The target is a DUF1499 domain-containing protein from Alteribacter, and the sequence used here may be just one domain of it. Its binding site is largely made of loops rich in aromatic side chains, bordered by strand and helix.

Target sequence: MTKELDLCPSNKRNCVSSLEGESEKHFVEAIPVKGSEEEFCNSILQVLRSREDCKVKQEDGGYIHAVFQTKWLKFKDDVEFLYNREKDVVDVRSASRLGHYDFDVNRKRVEELREAIREYGSSLEEKGS

The starting design is a three-helix minibinder of 67 residues: SNLSEEEKAFARALARRMKKKSPKIVRLMLKETREMFSPSLTQLIIDLLEDKFPKVAAEARKKLAAQ

Structure prediction before any mutation:
Amino acid sequence: MTKELDLCPSNKRNCVSSLEGESEKHFVEAIPVKGSEEEFCNSILQVLRSREDCKVKQEDGGYIHAVFQTKWLKFKDDVEFLYNREKDVVDVRSASRLGHYDFDVNRKRVEELREAIREYGSSLEEKGS
Amino acid sequence: SNLSEEEKAFARALARRMKKKSPKIVRLMLKETREMFSPSLTQLIIDLLEDKFPKVAAEARKKLAAQ
């Protein structure tokens, strides 16, 4: 079965995604790809694995699933990445497991991850030159 | 305050959880709270803890003001 990301539930405010069809309250930009699909997915994995607050649960082709958990408050959020060959971007979804409201935590996480992935890729280009 | 009713309900629920923990753990939970939530929401959570943890609340207010 082909991996797909789900749209955010319409009745919750604790989910963001880059999928077409998202309302403005759920929408975030996808992550622009630099390099090959394999190289870019490896960059995402390296950024995720460098962090103490998440664990990668699944990686399969162009799909990556990680769970973020705060150490003391113990909130769990699921972040999913899926390579979109048609748009040459990585679609992203970040959603809290419990409740309806996250006070923009998931949006801020996606924005921070996009920048960290961009910075990691720039670092590799400098060292690889 | 400028907080929504959902934010107030969240703060009360989280404060109830924190009141079941030791002061050491509450300090660590409050550090994460300052990192994750708005200053207004964080301040409400701190205020709700004052009756049980007055010293922890005072410390947390100083740390919030220093951000």
């Amino acid at each position: 079965m082909t991996k797909e990301l789900d749209l955010c539930p319409s009745n919750k405010r604790n989910c963001v995604s880059s999928l077409e069809g998202e309302s403005e309250k759920h929408f975030v930009e996808a992550i622009p790809v630099k390099g090959s699909e394999e190289e870019f997915c490896n960059s995402i994995l390296q950024v995720l694995r460098s962090r103490e607050d998440c664990k990668v649960k699944q990686e399969d082709g162009g799909y990556i699933h990680a769970v973020f958990q705060t150490k003391w408050l113990k909130f769990k959020d699921d972040v999913e990445f899926l390579y979109n060959r048609e748009k040459d971007v990585v679609d992203v979804r970040s959603a809290s497991r419990l409740g309806h409201y996250d006070f923009d935590v998931n949006r801020k996480r996606v924005e921070e991850l996009r920048e960290a992935i961009r910075e990691y890729g720039s670092s590799l280009e400098e060292k690889g030159s | 305050s400028n907080l929504s009713e959902e934010e107030k309900a969240f703060a009360r629920a989280l404060a109830r959880r924190m009141k079941k923990k030791s002061p050491k753990i509450v300090r660590l939970m409050l550090k994460e709270t300052r990192e994750m939530f708005s200053p207004s929401l964080t301040q409400l959570i701190i205020d709700l803890l004052e009756d049980k943890f007055p010293k922890v609340a005072a410390e947390a207010r100083k740390k919030l003001a220093a951000q």

At the outset, the binder's second helix lies against the target's T70, K71, W72 and L73, while its first helix and the loop after the second cover the target's F75 and F103. All structures and outcomes here come from computation, with no experiment behind them. Each round mutates the best design so far, the parent sequence, which is replaced only when a variant outperforms it.

What happens with M to Y at position 29? The variant comes out behind in the prediction. In the binder's second helix, tyrosine rests on the target's W72 and L73 just as methionine does, but binder L14 loses target L73 and binder I25 loses target W72. The rigid ring may crowd a spot that suits a flexible chain.

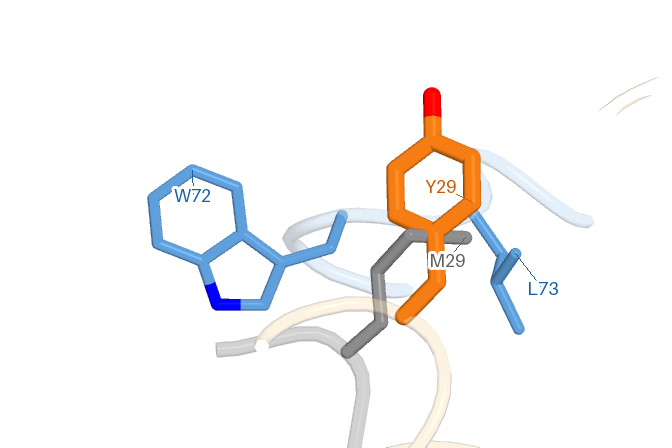
M to Y at position 29 beside target W72 and L73, with the old side chain gray, the new one orange and target residues blue. These views use one predicted model apiece and draw its polar contacts as dashes; the discussion ignores those that don't recur across predictions.

How about E to L at position 7 together with L to I at position 28? The pair is predicted to bind far worse. The original residues lie against target F103 and W72, respectively, but the variant has no reliable placement, so we cannot say which mutation is responsible.

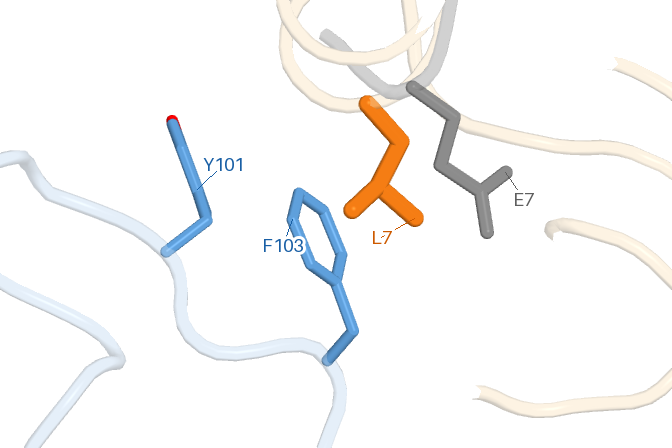
E to L at position 7, with target Y101 and F103.

What does E to D at position 32 do? It underperforms in silico. From the second helix, the glutamate hydrogen-bonds to target T70 and to the backbone of target K71, W72 and L73. Aspartate keeps only W72 and L73. With the same charge and one carbon fewer, it probably lacks the reach to span this loop.

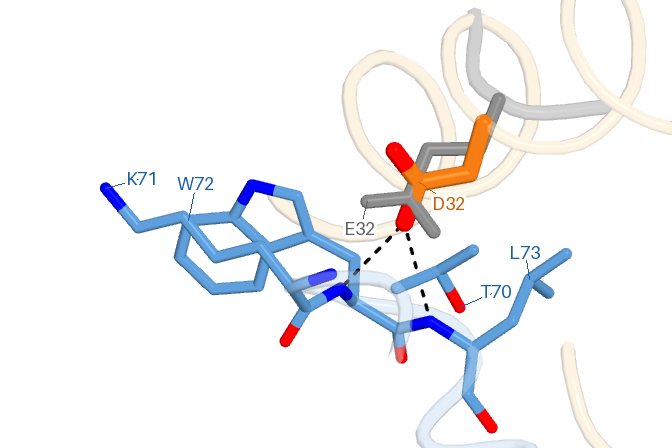
E to D at position 32, with target T70, K71, W72 and L73.

Suppose we combine L to V at position 28 with E to I at position 32? The variant falls far behind in the prediction and cannot be docked with confidence. Isoleucine's side chain cannot make glutamate's hydrogen bonds, and valine offers target W72 less surface; either could contribute.

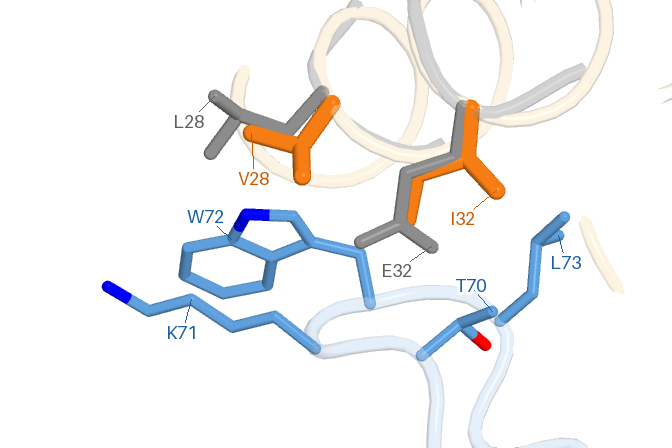
L to V at position 28 and E to I at position 32, laid onto the earlier pose, with target T70, K71, W72 and L73.

And L to A at position 28, E to P at position 32 and F to Y at position 37? These underperform badly in silico, leaving no trustworthy pose. Proline removes the carboxylate and may kink the second helix, although the other mutations also alter contact residues, facing target W72 and target F75 and F103.

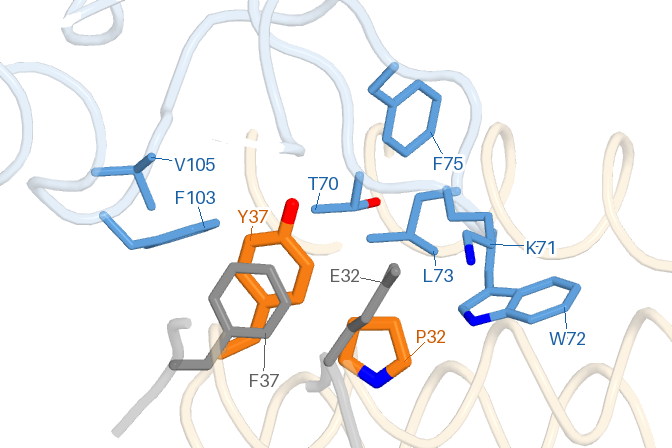
E to P at position 32 and F to Y at position 37, with target residues including W72, L73, F75 and F103.

What follows from E to D at position 7? This variant is predicted to bind better. In the first helix, glutamate simply leans on target F103, whereas aspartate forms a salt bridge with target R13, and binder F37 picks up target Y101. Pairing the acid with a positive charge plausibly serves it better than resting it on a ring. This becomes the parent sequence.

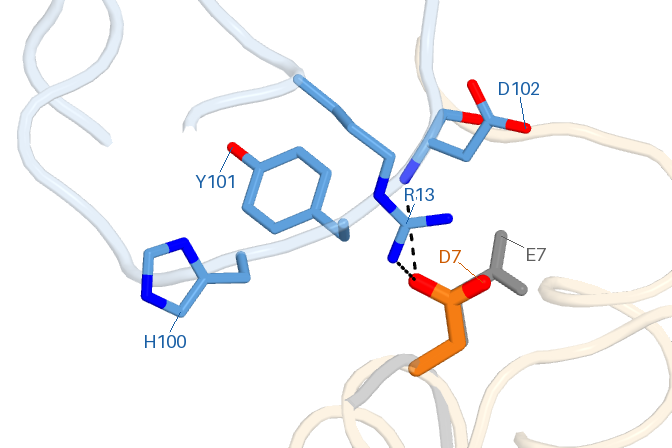
E to D at position 7, the old binder laid onto the new pose, with target R13, H100, Y101 and D102.

Now, what about F to H at position 10? It comes out behind in the prediction. In the current parent, this first-helix phenylalanine touches target F75, L98 and Y101; the smaller, more polar histidine keeps only L98. Binder D7 also loses its salt bridge, so histidine seems a poor fit in this particular arrangement.

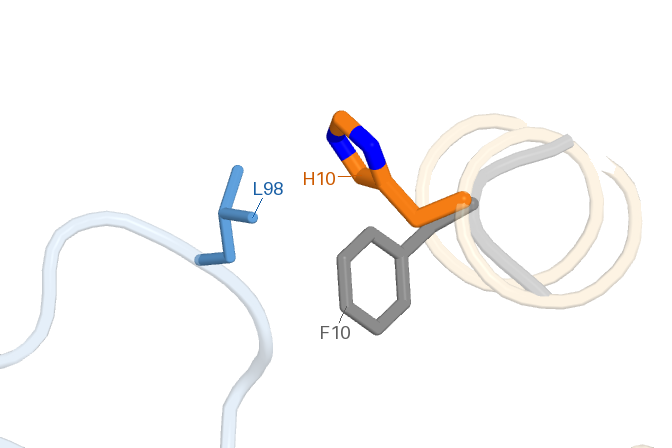
F to H at position 10, the old binder laid onto the new pose, with target L98.

Where does F to Q at position 37 lead? The design is predicted to bind worse. From the binder's loop, phenylalanine nestles among target F75, Y101 and F103, while glutamine only grazes the first two. Binder M36 gains target V105, but a polar amide is apparently a poor substitute among these rings.

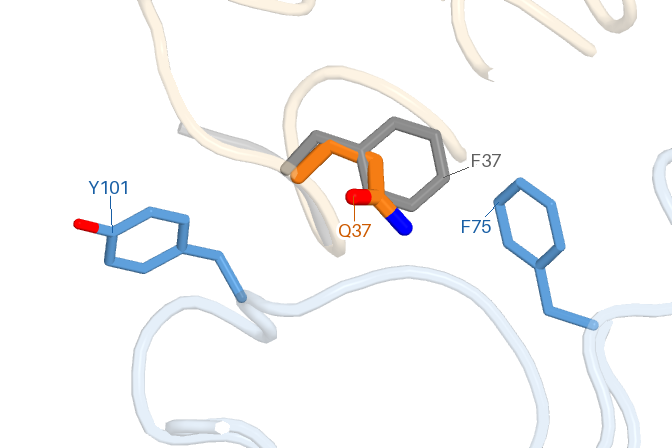
F to Q at position 37, the old binder laid onto the new pose, with target F75 and Y101.

What if E to D at position 6, F to H at position 10 and T to I at position 33 come together? The trio outperforms the parent in silico and replaces it. The pose shifts: binder D6 bridges to target R13, where glutamate lay on target H100, and binder H10 settles on target Y101 and F103. Binder I33 presses against target L73, which threonine scarcely reached.

Elsewhere, binder D7 gains a hydrogen bond to target Y101, binder E35 gains a backbone hydrogen bond with target K108, and binder L14 moves from target F75 to F103. Hydrogen bonds from binder R17 to target L73 and from binder E32 to target T70 disappear. No single mutation can take the credit, but the histidine that fell behind alone evidently works in this company.

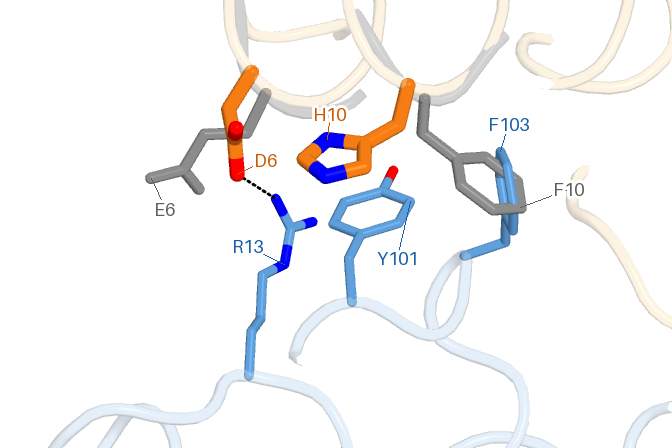
E to D at position 6 and F to H at position 10, the old binder laid onto the new pose, with target R13, Y101 and F103.

How does the new parent take L to M at position 14 with E to D at position 32? Predicted binding is far worse, with no dependable pose. Shortening the acid was already costly on its own, which makes it a suspect, but replacing the leucine against target F103 may matter too.

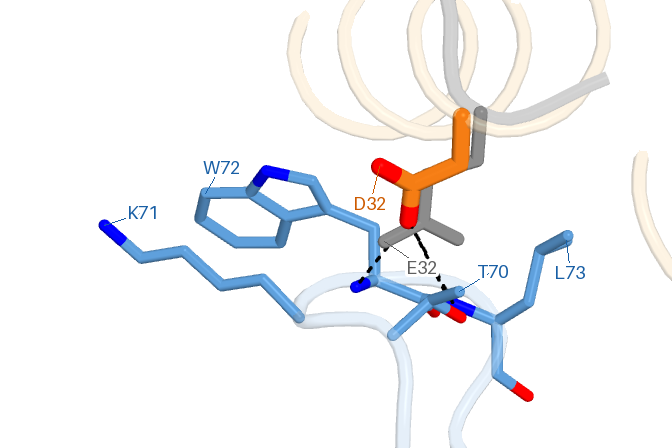
E to D at position 32, with target T70, K71, W72 and L73.

What comes of R to K at position 12? It lands far behind in the prediction. Both side chains are positive, and neither makes lasting contact with the target from this spot in the first helix. The contacts do not explain the result.

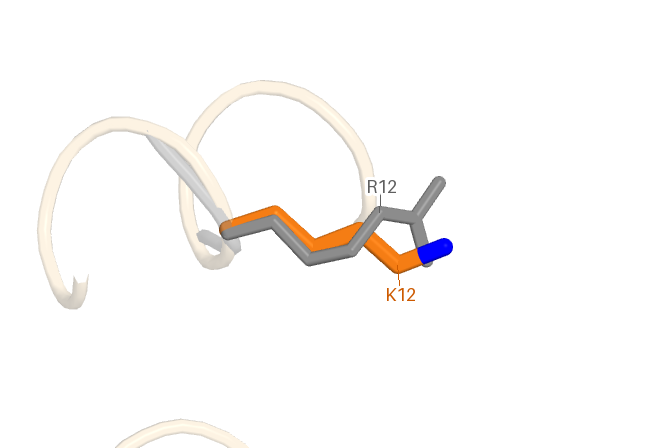
R to K at position 12, the old binder laid onto the new pose, with no target residue close enough to draw.

How does M to I at position 36 fare? It underperforms by a wide margin in silico. At the end of the second helix, methionine spans target T70, F75 and V105; isoleucine retains only V105. Binder L14 and E35 also lose their holds on target F103 and K108. A long, unbranched chain seems to fit this space better.

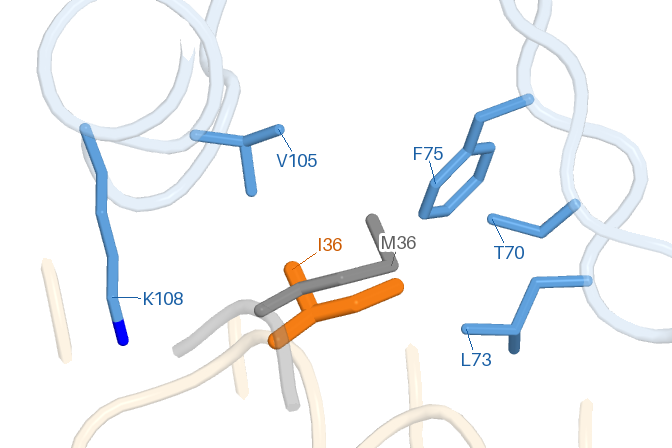
M to I at position 36, with target T70, L73, F75, V105 and K108.

And if we go back, with D to E at position 6? The prediction is about level, and the parent sequence stays. Glutamate keeps the salt bridge to target R13 and adds contact with target Y101, suggesting that charge matters more here than length.

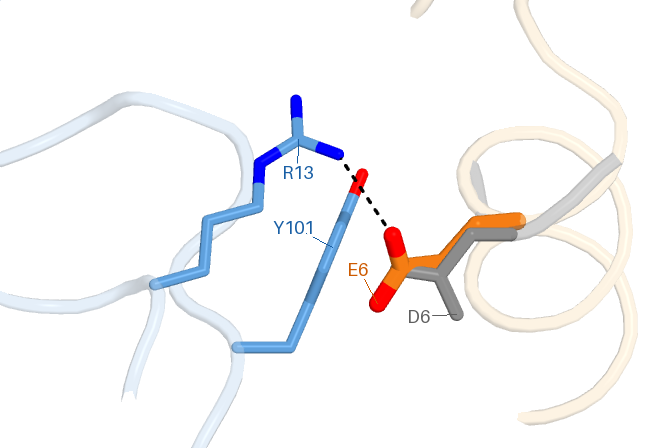
D to E at position 6, with target R13 and Y101.

What about I to L at position 33 plus F to M at position 37? Together they are predicted to bind much worse. Leucine still meets target L73, but methionine keeps target F75 while trading F103 and V105 for Y101. Binder D6 loses its salt bridge, D7 its hydrogen bond and H10 its contact with target F103. Losing the ring is a plausible cause, though it is not isolated here.

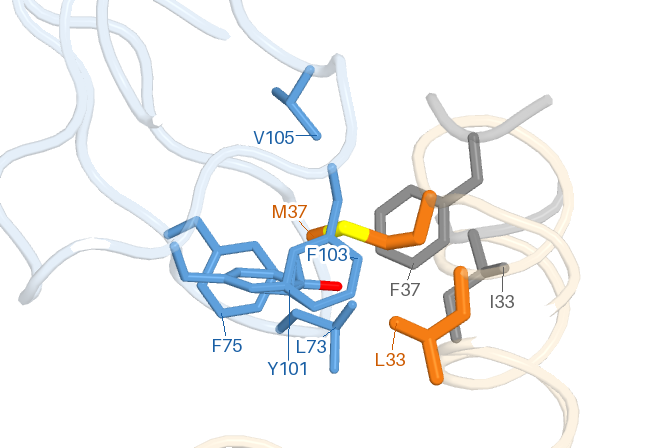
I to L at position 33 and F to M at position 37, with target L73, F75, Y101, F103 and V105.

What results from E to A at position 32, F to L at position 37 and L to D at position 41? The variant trails far behind in the prediction and finds no convincing placement. It loses a hydrogen-bonding acid and an aromatic ring, and puts a charge where third-helix leucine touched target F103. Any of these could hurt.

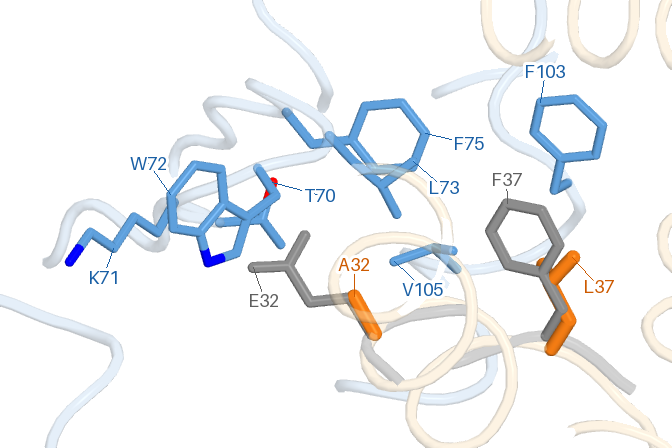
E to A at position 32 and F to L at position 37, laid onto the earlier pose, with target residues including W72, L73, F75 and F103.

Consider L to G at position 28 with T to A at position 42: what then? The pair comes out ahead in the prediction and becomes the parent sequence. Glycine hardly meets target W72, which leucine covered, and position 42, in the third helix, has no steady target contact either way. Binder F37 gains target L73, perhaps through a small resettling, but we cannot assign the gain to either mutation.

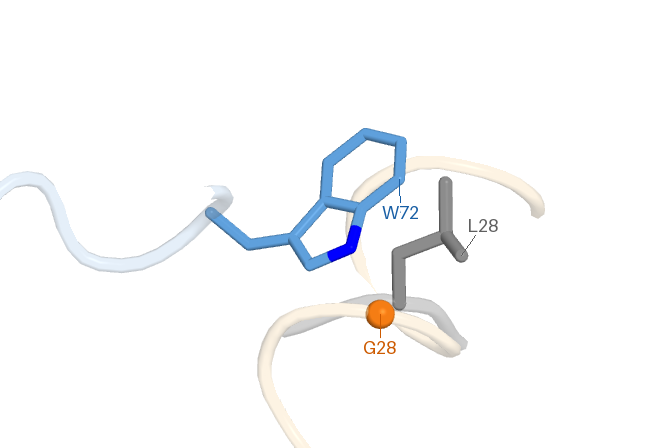
L to G at position 28, with target W72.

What is the effect of A to Q at position 11? It is predicted to bind far worse. In the first helix, alanine only brushes target F103, while glutamine lies against it. Binder D7 and E32 also gain contacts, but binder F37 loses target L73. Added contact need not help: the larger polar side chain may disturb a close fit.

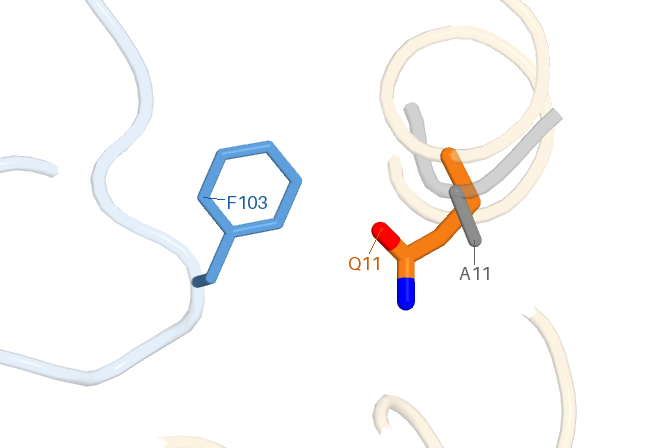
A to Q at position 11, with target F103.

How do A to W at position 11, I to L at position 25 and E to Y at position 32 perform together? They underperform severely in silico, and no pose is credible. Tryptophan may crowd target F103, leucine reshapes a contact with target W72, and tyrosine removes the acid that grips the target's backbone. Their effects cannot be separated.

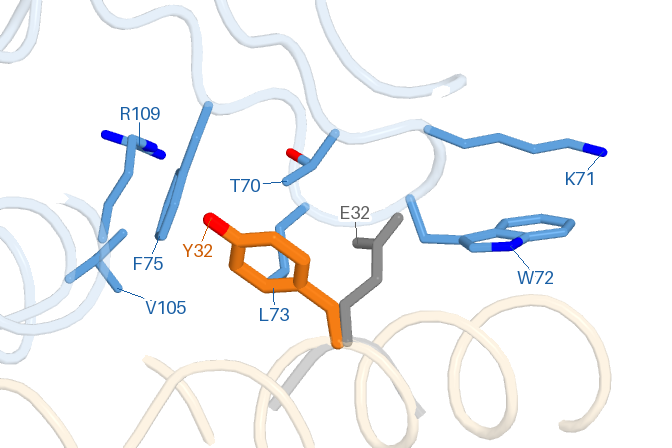
E to Y at position 32, laid onto the earlier pose, with target residues including T70, K71, W72 and L73.

What happens with H to F at position 10 and R to K at position 12? This variant comes out behind in the prediction. The pose shifts, with phenylalanine on target F75, L98 and H100 instead of histidine's Y101 and F103. Binder D6 loses its bridge to target R13, and binder D7 its bond to target Y101. Lysine again makes no steady contact, but it hurt on its own earlier, so phenylalanine cannot simply be blamed.

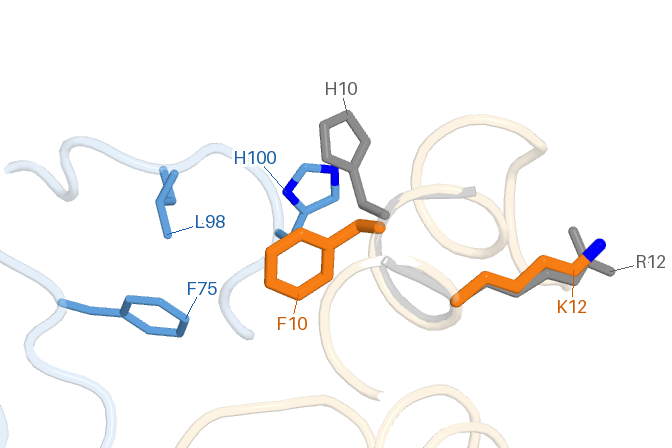
H to F at position 10 and R to K at position 12, the old binder laid onto the new pose, with target F75, L98 and H100.

The best design therefore carries E to D at positions 6 and 7, F to H at position 10, L to G at position 28, T to I at position 33 and T to A at position 42. It is predicted to bind far better than the starting design, with a confidently modelled interface.

Final sequence: SNLSEDDKAHARALARRMKKKSPKIVRGMLKEIREMFSPSLAQLIIDLLEDKFPKVAAEARKKLAAQ

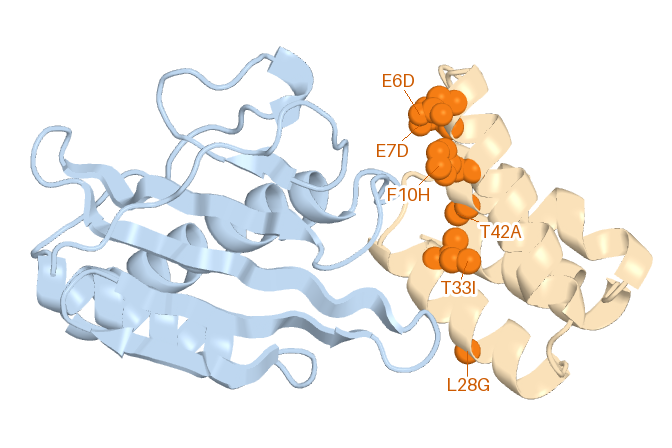
The final complex, with the target pale blue, the binder pale orange and side chains that differ from the start as orange spheres.

So what does this target want? The predictions favor glutamate at binder position 32, long enough to hydrogen-bond along the backbone of target K71, W72 and L73, with hydrophobic I25, M29 and I33 from the binder beside it. They favor flexible methionine at 36 and phenylalanine at 37 against target F75 and V105, with binder L14, F37 and L41 gathered on target F103. Near target R13 they favor acids: aspartate at 7, and either aspartate or glutamate at 6. Histidine at 10 is favored only in combination, and position 28 can do without a side chain, at least alongside alanine at 42.

The predictions argue against shortening or removing the binder's acid at 32, a bulky ring at 29, branching at 36, a polar amide at 37 and enlarging the alanine at 11. They also favor keeping arginine at 12, for reasons the interface does not reveal.